# Designing a nanobody against SmtB

The target is the HTH-type transcriptional repressor SmtB from Neisseriaceae.

Target sequence: MLKTAPILQPTPTLNETAQLFKALSNPQRLAILLDLNDDVRSLKELAESTGQPPTQLATHLEKLRQMGIVDHTRFMRILQYRIISPTVLSVLKTLQPENKIVA

Starting nanobody, numbered sequentially rather than by an antibody scheme: QVQLQESGGGSVQPGGSLTLSCAASGYTASIVLMGWFRQAPGKENEGVAAIKIRSGSTTYADSVKGRFTISRDNAKDTVYLRMNSLKPEDTAIYYCASVTPYRGTGSGFDYWGQGTQVTVSS

Modelled complex:
């Protein structure tokens, strides 16, 4: 793994890029990703913030996990979801309103 | 690469207090969740408390709720666990752990400290 001097923009293949846009084109999945861009969240927290039914959220989260975009960490029997794709994080940063996080 | 270093462990009598610290170094801007785990002799590792770095939202194990407080220093990459009303059952090695957004080798906490011993006995 190239860690000491990373190329900060590994180029995805054309197919990987197309699949990324396909994943992001669904408004319900995009809402989930925007929430996860702010913080790690449980399924319950995502249901509260997005207004989506939990069964629908679970389906979207599994699709995003299979695509390598999100993953979860279990803490005290509760799954905490997060975005793991650097490319998706970069895209979401571009899509944010002018208001950006203080970091 | 993130490195975590715990400190603040020690021995206290029942009812006493300790504050643990976890200092993060390295590529810390990517950390999204930090937490404390503990392992008592002969027992499995268990989650104690966690804090979401961006929002400050906290989660606690039922066994420590009301007695322990997790917090973070906004100016530093440091998380604290203030432990009050300590009981002999709290005796354990306490580990700090963190989560980053980038994919690691598994789905758990990605980086772990070496642990600090807390002993509660009369």
């Amino acid at each position: 793994m190239l860690k000491t001097a990373p190329i900060l923009q590994p180029t995805p293949t054309l197919n990987e890029t197309a699949q990324l846009f396909k994943a992001l084109s669904n408004p319900q999945r995009l809402a989930i990703l925007l929430d996860l861009n702010d913080d790690v969240r449980s399924l319950k927290e995502l249901a509260e913030s997005t207004g989506q039914p939990p069964t629908q959220l679970a389906t979207h989260l599994e699709k995003l996990r299979q695509m390598g975009i999100v993953d979860h960490t279990r803490f005290m029997r509760i799954l905490q979801y997060r975005i793991i794709s650097p490319t998706v994080l970069s895209v979401l940063k571009t899509l944010q309103p002018e208001n950006k996080i203080v970091a | 690469q993130v490195q975590l270093q715990e400190s603040g462990g020690g021995s206290v009598q029942p009812g006493g207090s300790l504050t643990l610290s976890c200092a993060a170094s390295g590529y810390t801007a990517s950390i999204v969740l930090m937490g404390w785990f503990r392992q008592a002799p002969g027992k499995e590792n268990e989650g104690v408390a966690a804090i979401k770095i961006r929002s400050g939202s906290t989660t606690y194990a039922d066994s420590v709720k009301g007695r322990f407080t997790i917090s973070r220093d906004n100016a530093k990459d440091t998380v604290y666990l203030r432990m009050n009303s300590l009981k002999p059952e709290d005796t354990a090695i306490y580990y700090c752990a963190s989560v980053t957004p980038y994919r690691g080798t598994g789905s758990g906490f990605d980086y772990w400290g070496q642990g600090t011993q807390v002993t509660v006995s009369s």

Every structure and outcome here comes from computation, and none has been measured in an assay.

## Around target T73 and F75

Binder A50, in CDR2, rests on target F75, and G108, in CDR3, grazes target T73. Does A50→P/G108→L enhance predicted affinity over the starting design?

Prediction: No, it is comparable, so the start remains the working design. P50 adds target M76, while L108 still only grazes T73. Binder T59 loses F75 and R103 loses target I84, perhaps cancelling the gains.

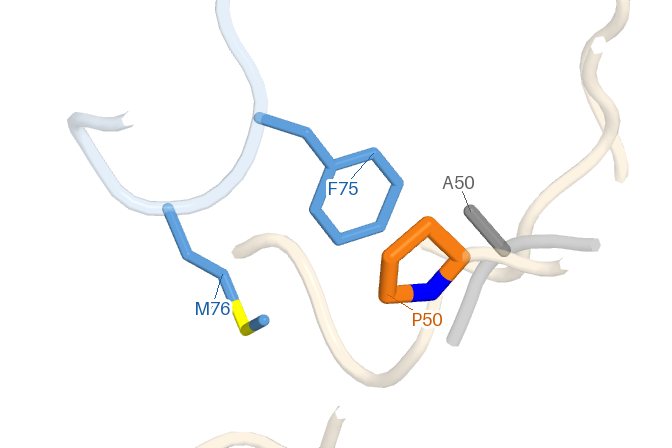
A50→P beside target F75 and M76, with the old side chain gray, the new one orange and target residues blue. Each close-up shows one of several predicted models, with close polar atoms joined by dashes; the description keeps to bonds found in a majority of the models.

Binder T59, in CDR2, lies against target F75 and M76. In CDR3, V99 meets target T73 and R82, and G106 brushes D71. Does T59→S/V99→A/G106→R make a better binder?

Prediction: No, a worse one, and it is dropped. The candidate has no reliable modelled pose, so its contacts are unknown. Trimming two packing side chains could be responsible, as could replacing a flexible glycine.

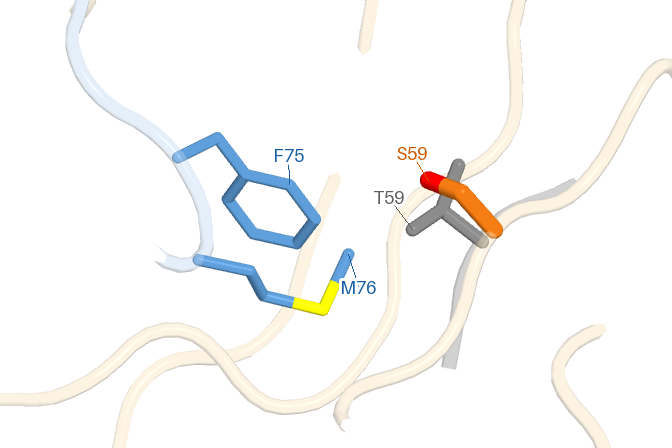
T59→S with target F75 and M76.

## CDR3 along the target's strands

Binder G104 has no lasting contact, and G108 grazes target T73. If G104→R/G108→D were the only difference from the working design, would predicted binding remain the same?

Prediction: No, it would increase, and this becomes the working design. R104 hydrogen-bonds to the backbone of target R65, despite their like charges, and takes over I84 from binder R103. D108 hardly touches T73. Binder R103 and S107 gain hydrogen bonds to target R82 and H72, suggesting a better anchored loop.

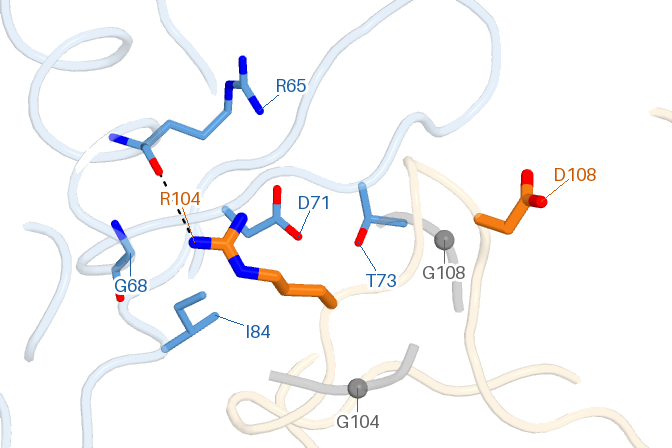
G104→R/G108→D near target R65, D71, T73 and I84.

Binder P101 skims target R82, I83 and I84, while D108 skims T73. Is predicted binding worse or better with P101→I/D108→G?

Prediction: Neither; it is about level, and both changes are discarded. I101 reaches target L89, and the G108 backbone bonds to T73. Undoing D108 at no net cost hints that R104 drove the earlier gain, though I101 could be compensating.

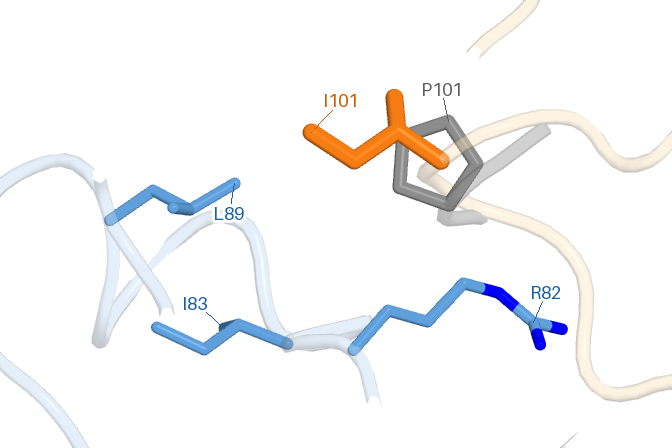
P101→I with target R82, I83 and L89.

Binder G26, in CDR1, has no regular partner. S107 hydrogen-bonds to target H72 and pairs backbones with R74. Would G26→E/S107→G be a step backward?

Prediction: No, a step forward, and both changes are kept. E26 makes no stable contact here. G107 pairs with the backbones of both H72 and R74, and binder R104 and T105 engage target D71. Glycine may let the loop lie closer along the strand, although neither change is tested alone.

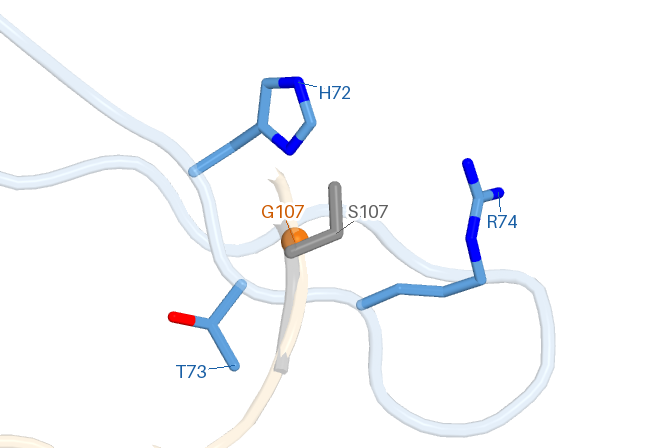
S107→G alongside target H72, T73 and R74.

Binder R103 and T105 hydrogen-bond through their backbones to target R82 and D71, respectively. Does R103→L/T105→S enhance predicted affinity?

Prediction: No, it is comparable, and the working design stands. Both bonds survive, as backbone bonds can when side chains change. S105 adds bonds to target H72 and T73, possibly offset by binder R104 leaving D71.

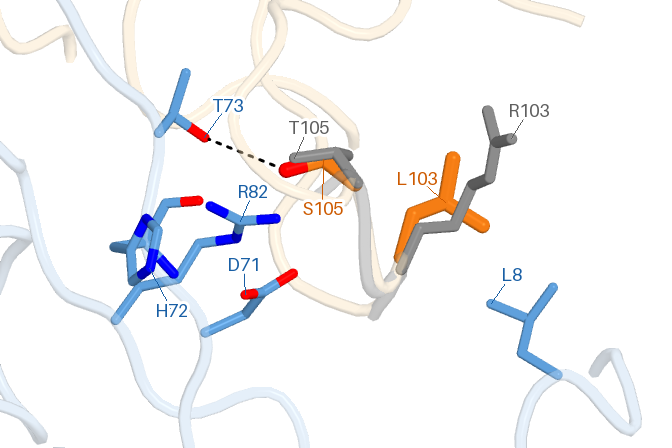
R103→L/T105→S near target D71, H72, T73 and R82.

## CDR2 and CDR3 on polar and aromatic surfaces

Binder K52, in CDR2, sits against target D39 and V40, hydrogen-bonds to the V40 backbone and forms a salt bridge with E45. Does K52→Q make a better binder?

Prediction: No, a worse one, so lysine stays. Q52 still touches V40 and hydrogen-bonds to target E45 and Q80, but loses the salt bridge and the bond to V40. A neutral amide probably suits this acidic patch less well.

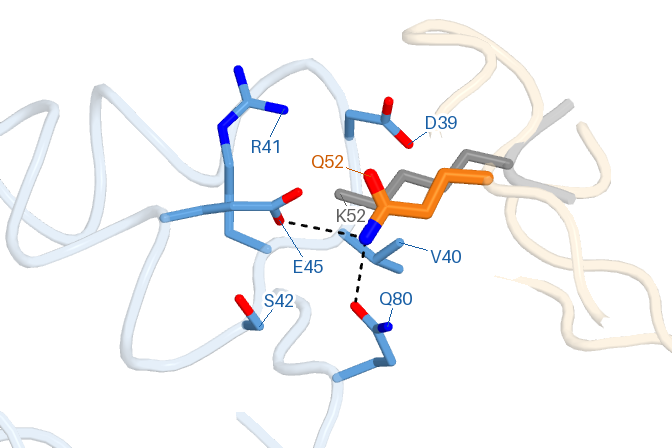
K52→Q among target D39, V40, E45 and Q80.

Binder T59 touches target F75, G107 pairs backbones with H72 and R74, and F109, in CDR3, covers T73 and F75. With T59→V/G107→E/F109→L as the only difference, would predicted binding remain the same?

Prediction: No, it would fall sharply, and the candidate is dropped. V59 shifts to target M76, L109 keeps only F75, and E107 trades backbone pairing for a salt bridge with R74. That bridge seemingly cannot replace the close fit, though the blame cannot be divided.

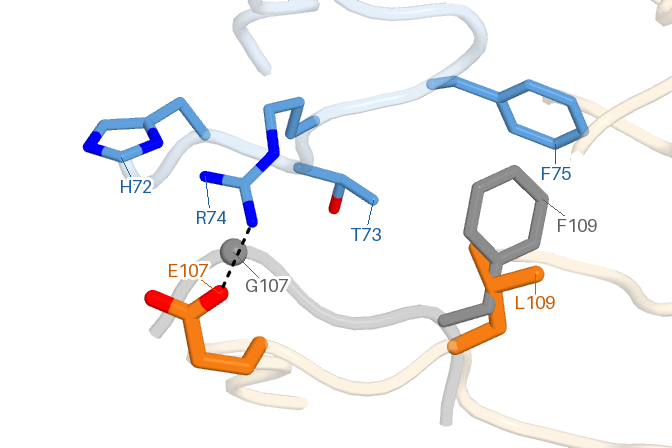
G107→E/F109→L against target H72, T73, R74 and F75.

Binder P101 lightly touches target R82, I83 and I84, while the R103 and T105 backbones bond to R82 and D71. Is predicted binding worse or better with P101→E/R103→L/T105→S?

Prediction: Better, and all three enter the working design. E101 meets target L89 and bonds to R82 through its backbone. L103 reaches target P6 and L8, and S105 again adds H72 and T73. The latter two changes were neutral as a pair, so E101 makes the difference in this setting. Unlike proline, it has a backbone NH, but so did I101, so its charge or its neighbors may matter too.

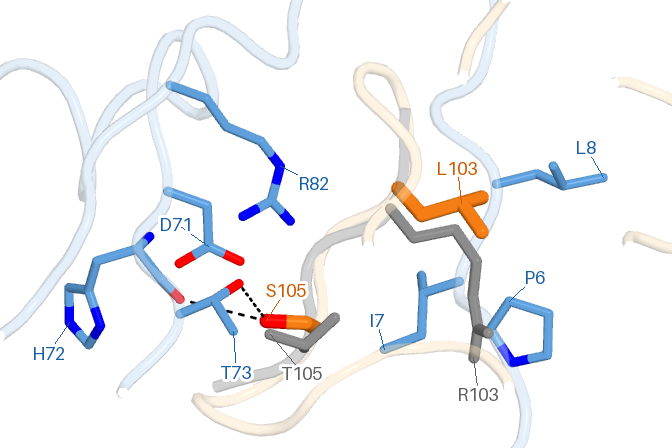
R103→L/T105→S with target P6, L8, D71, H72, T73 and R82.

Binder R54, in CDR2, skims target N37, D38 and D39. L103 nestles against target P6 and L8 and bonds to R82. Would R54→G/L103→F be a step backward?

Prediction: Yes, binding worsens greatly, and neither change is kept. G54 only grazes D39. F103 holds the R82 bond but loses P6 and L8, and binder E101 loses its own R82 bond. The ring may fit poorly, and removing a positive charge near two aspartates could also hurt.

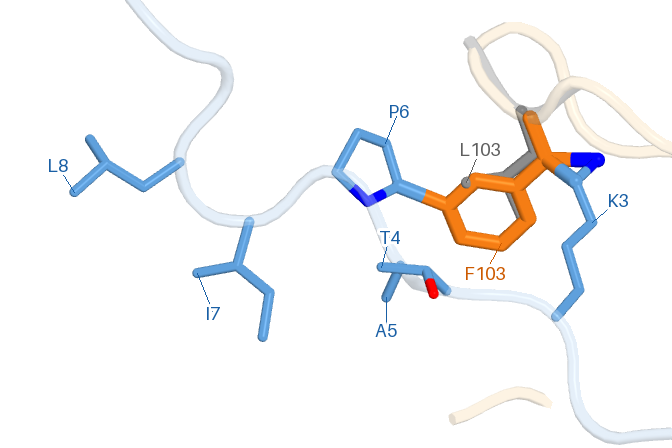
L103→F beside target K3 through L8.

Binder K52 holds target D39, the V40 backbone and E45, while R104 bonds to the target R65 backbone and leans on I84. Does K52→R/R104→W enhance predicted affinity?

Prediction: No, it is diminished, and the working design stands. R52 keeps the E45 salt bridge and bonds to target Q80, while W104 lies against D71 and I84. Each loses its hydrogen bond to the target backbone, which extra bulk apparently does not repay.

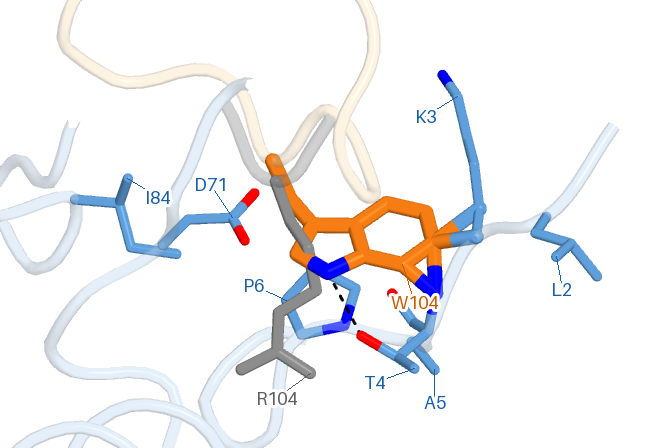
R104→W with target D71, I84 and L2 through P6.

## The loops around target V40, R82 and the N-terminus

Binder V32, in CDR1, rests on target V40. Does V32→M make a better binder?

Prediction: No, it is much the same, so valine stays. M32 adds target D39, and binder A24 and Y27 reach the target's N-terminus, while E101 loses its R82 bond. The position seems to tolerate a longer hydrophobic side chain without benefiting.

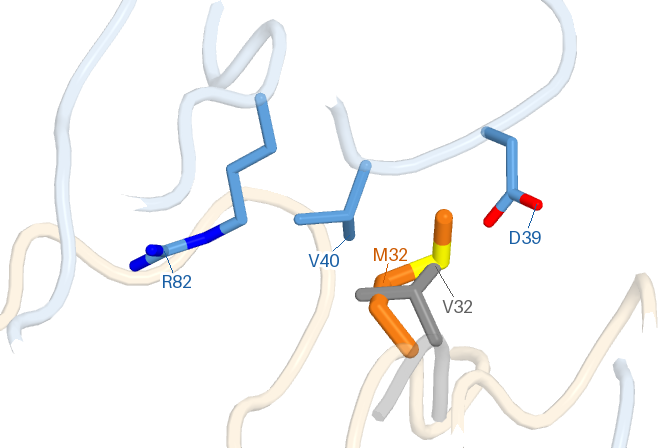
V32→M with target D39, V40 and R82.

Binder R54 skims target N37 through D39, T59 touches F75, and S105 hydrogen-bonds to D71, H72 and T73. If R54→T/T59→W/S105→T were the only difference, would predicted binding remain the same?

Prediction: No, it would drop steeply, and the changes are discarded. T54 grazes D39, W59 spans target F75 and Q80, and T105 loses all the serine's bonds. Threonine was tolerated at 105 earlier, so bulky W59 may be displacing the loops, or the arginine at 54 may be missed.

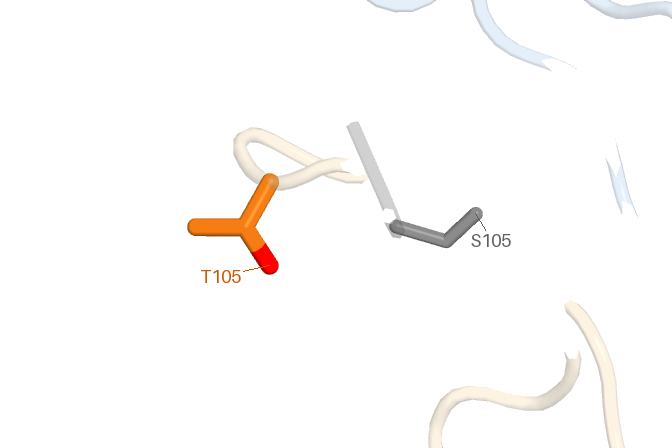
S105→T, with the old binder laid onto the new pose and no target residue close enough to draw.

Binder K52 engages target D39, V40 and E45, and L103 engages P6, L8 and R82. Is predicted binding worse or better with K52→Y/L103→Y?

Prediction: Much worse, so both are dropped. Y52 touches D39 and V40 and bonds to target Q80, but gives up the salt bridge and the V40 backbone bond. Y103 loses the leucine's contacts and merely brushes target I84. Lost charge pairing and an ill-fitting ring may both contribute.

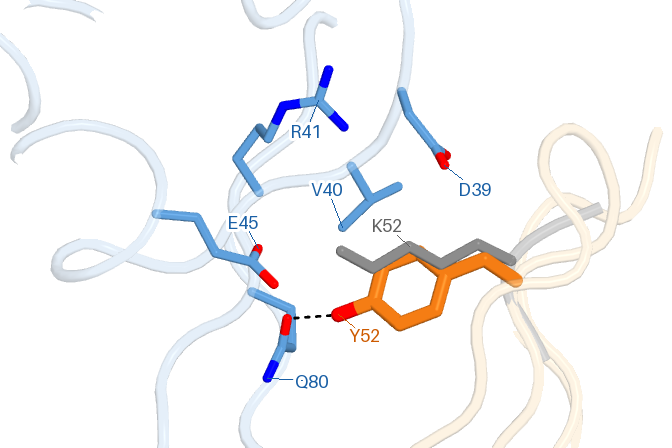
K52→Y among target D39, V40, E45 and Q80.

Binder D110, in CDR3, only grazes target R82. Would D110→H be a step backward?

Prediction: No, a step forward, and it joins the working design. H110 hydrogen-bonds to R82, binder T100 gives up its backbone bond there, and binder Y27 gains target T4. Aspartate looks like the natural partner for arginine, but histidine's geometry apparently serves better here.

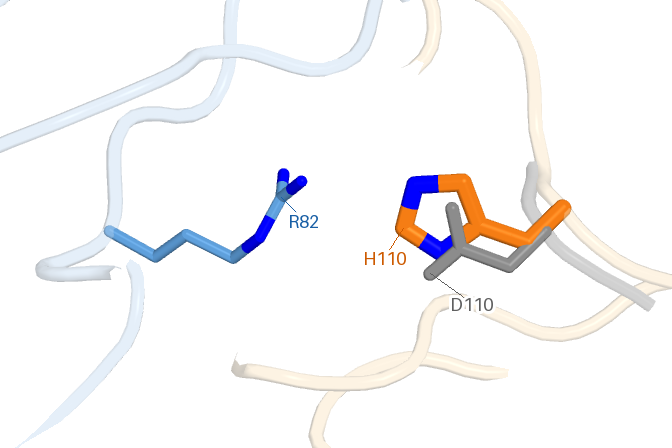
D110→H next to target R82.

Binder S30, in CDR1, hydrogen-bonds to the backbone of target A5, and F109 covers T73 and F75. Does S30→Y/F109→S enhance predicted affinity?

Prediction: No, it is greatly diminished, and neither change is kept. Y30 finds no lasting contact, and S109 barely reaches T73. Binder T59, E101 and G107 also lose contacts. Removing the phenylalanine ring may loosen the whole patch, though the lost serine bond could share the blame.

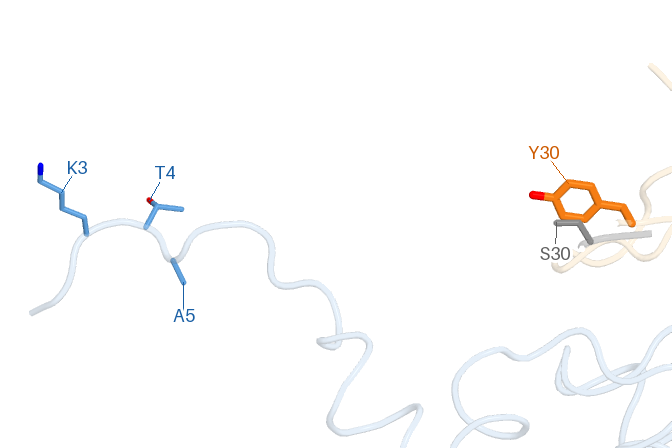
S30→Y near target K3, T4 and A5.

Binder L103 now contacts the target through its backbone bond to R82. Does L103→F make a better binder?

Prediction: No, a far worse one, so leucine stays. F103 keeps that bond, while binder E101 loses its R82 bond and Y27 loses target T4. The E101 bond also vanished harmlessly with V32→M, so the contacts do not fully explain the drop. This single change does suggest that a ring at 103 hurt the earlier candidates too.

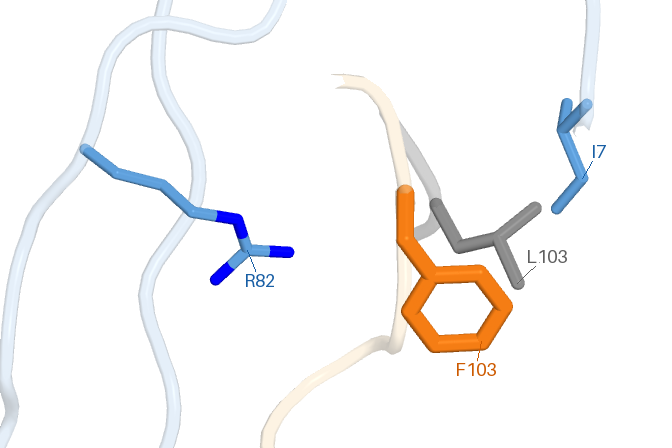
L103→F with target I7 and R82.

## What this target wants

The best design carries G26→E/P101→E/R103→L/G104→R/T105→S/S107→G/G108→D/D110→H and is predicted to bind far better than the start.

Final sequence: QVQLQESGGGSVQPGGSLTLSCAASEYTASIVLMGWFRQAPGKENEGVAAIKIRSGSTTYADSVKGRFTISRDNAKDTVYLRMNSLKPEDTAIYYCASVTEYLRSGGDFHYWGQGTQVTVSS

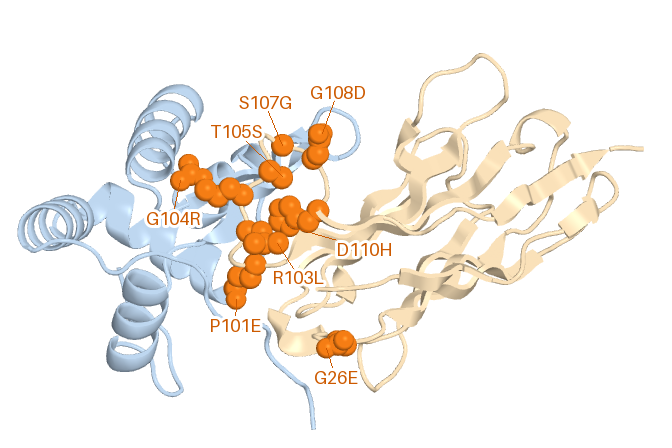
The final complex, with the target pale blue, the binder pale orange and side chains that differ from the start as orange spheres.

The predictions favor a CDR3 that lies along the target's strands and bonds through its backbone: binder E101 and L103 to target R82, S105 to D71, and G107 to R74. Around this, they favor arginine at 104 reaching target R65 and I84, and histidine at 110 bonding to R82. In the final model, binder D108 also forms a salt bridge with target R74.

Target F75 is enclosed by binder F37, A50, T59 and F109, and the predictions favor keeping the ring at 109 and threonine at 59, though neither was changed alone. The acidic patch at target D39 and E45 is best served by lysine at 52. In CDR1, binder E26, Y27 and S30 hold target K3 through A5.

The predictions argue against an aromatic residue at 103 and against replacing K52. Candidates that removed R54 or put glutamate at 107 also fared poorly, always alongside other changes. Added contacts often brought no predicted gain when established ones were lost.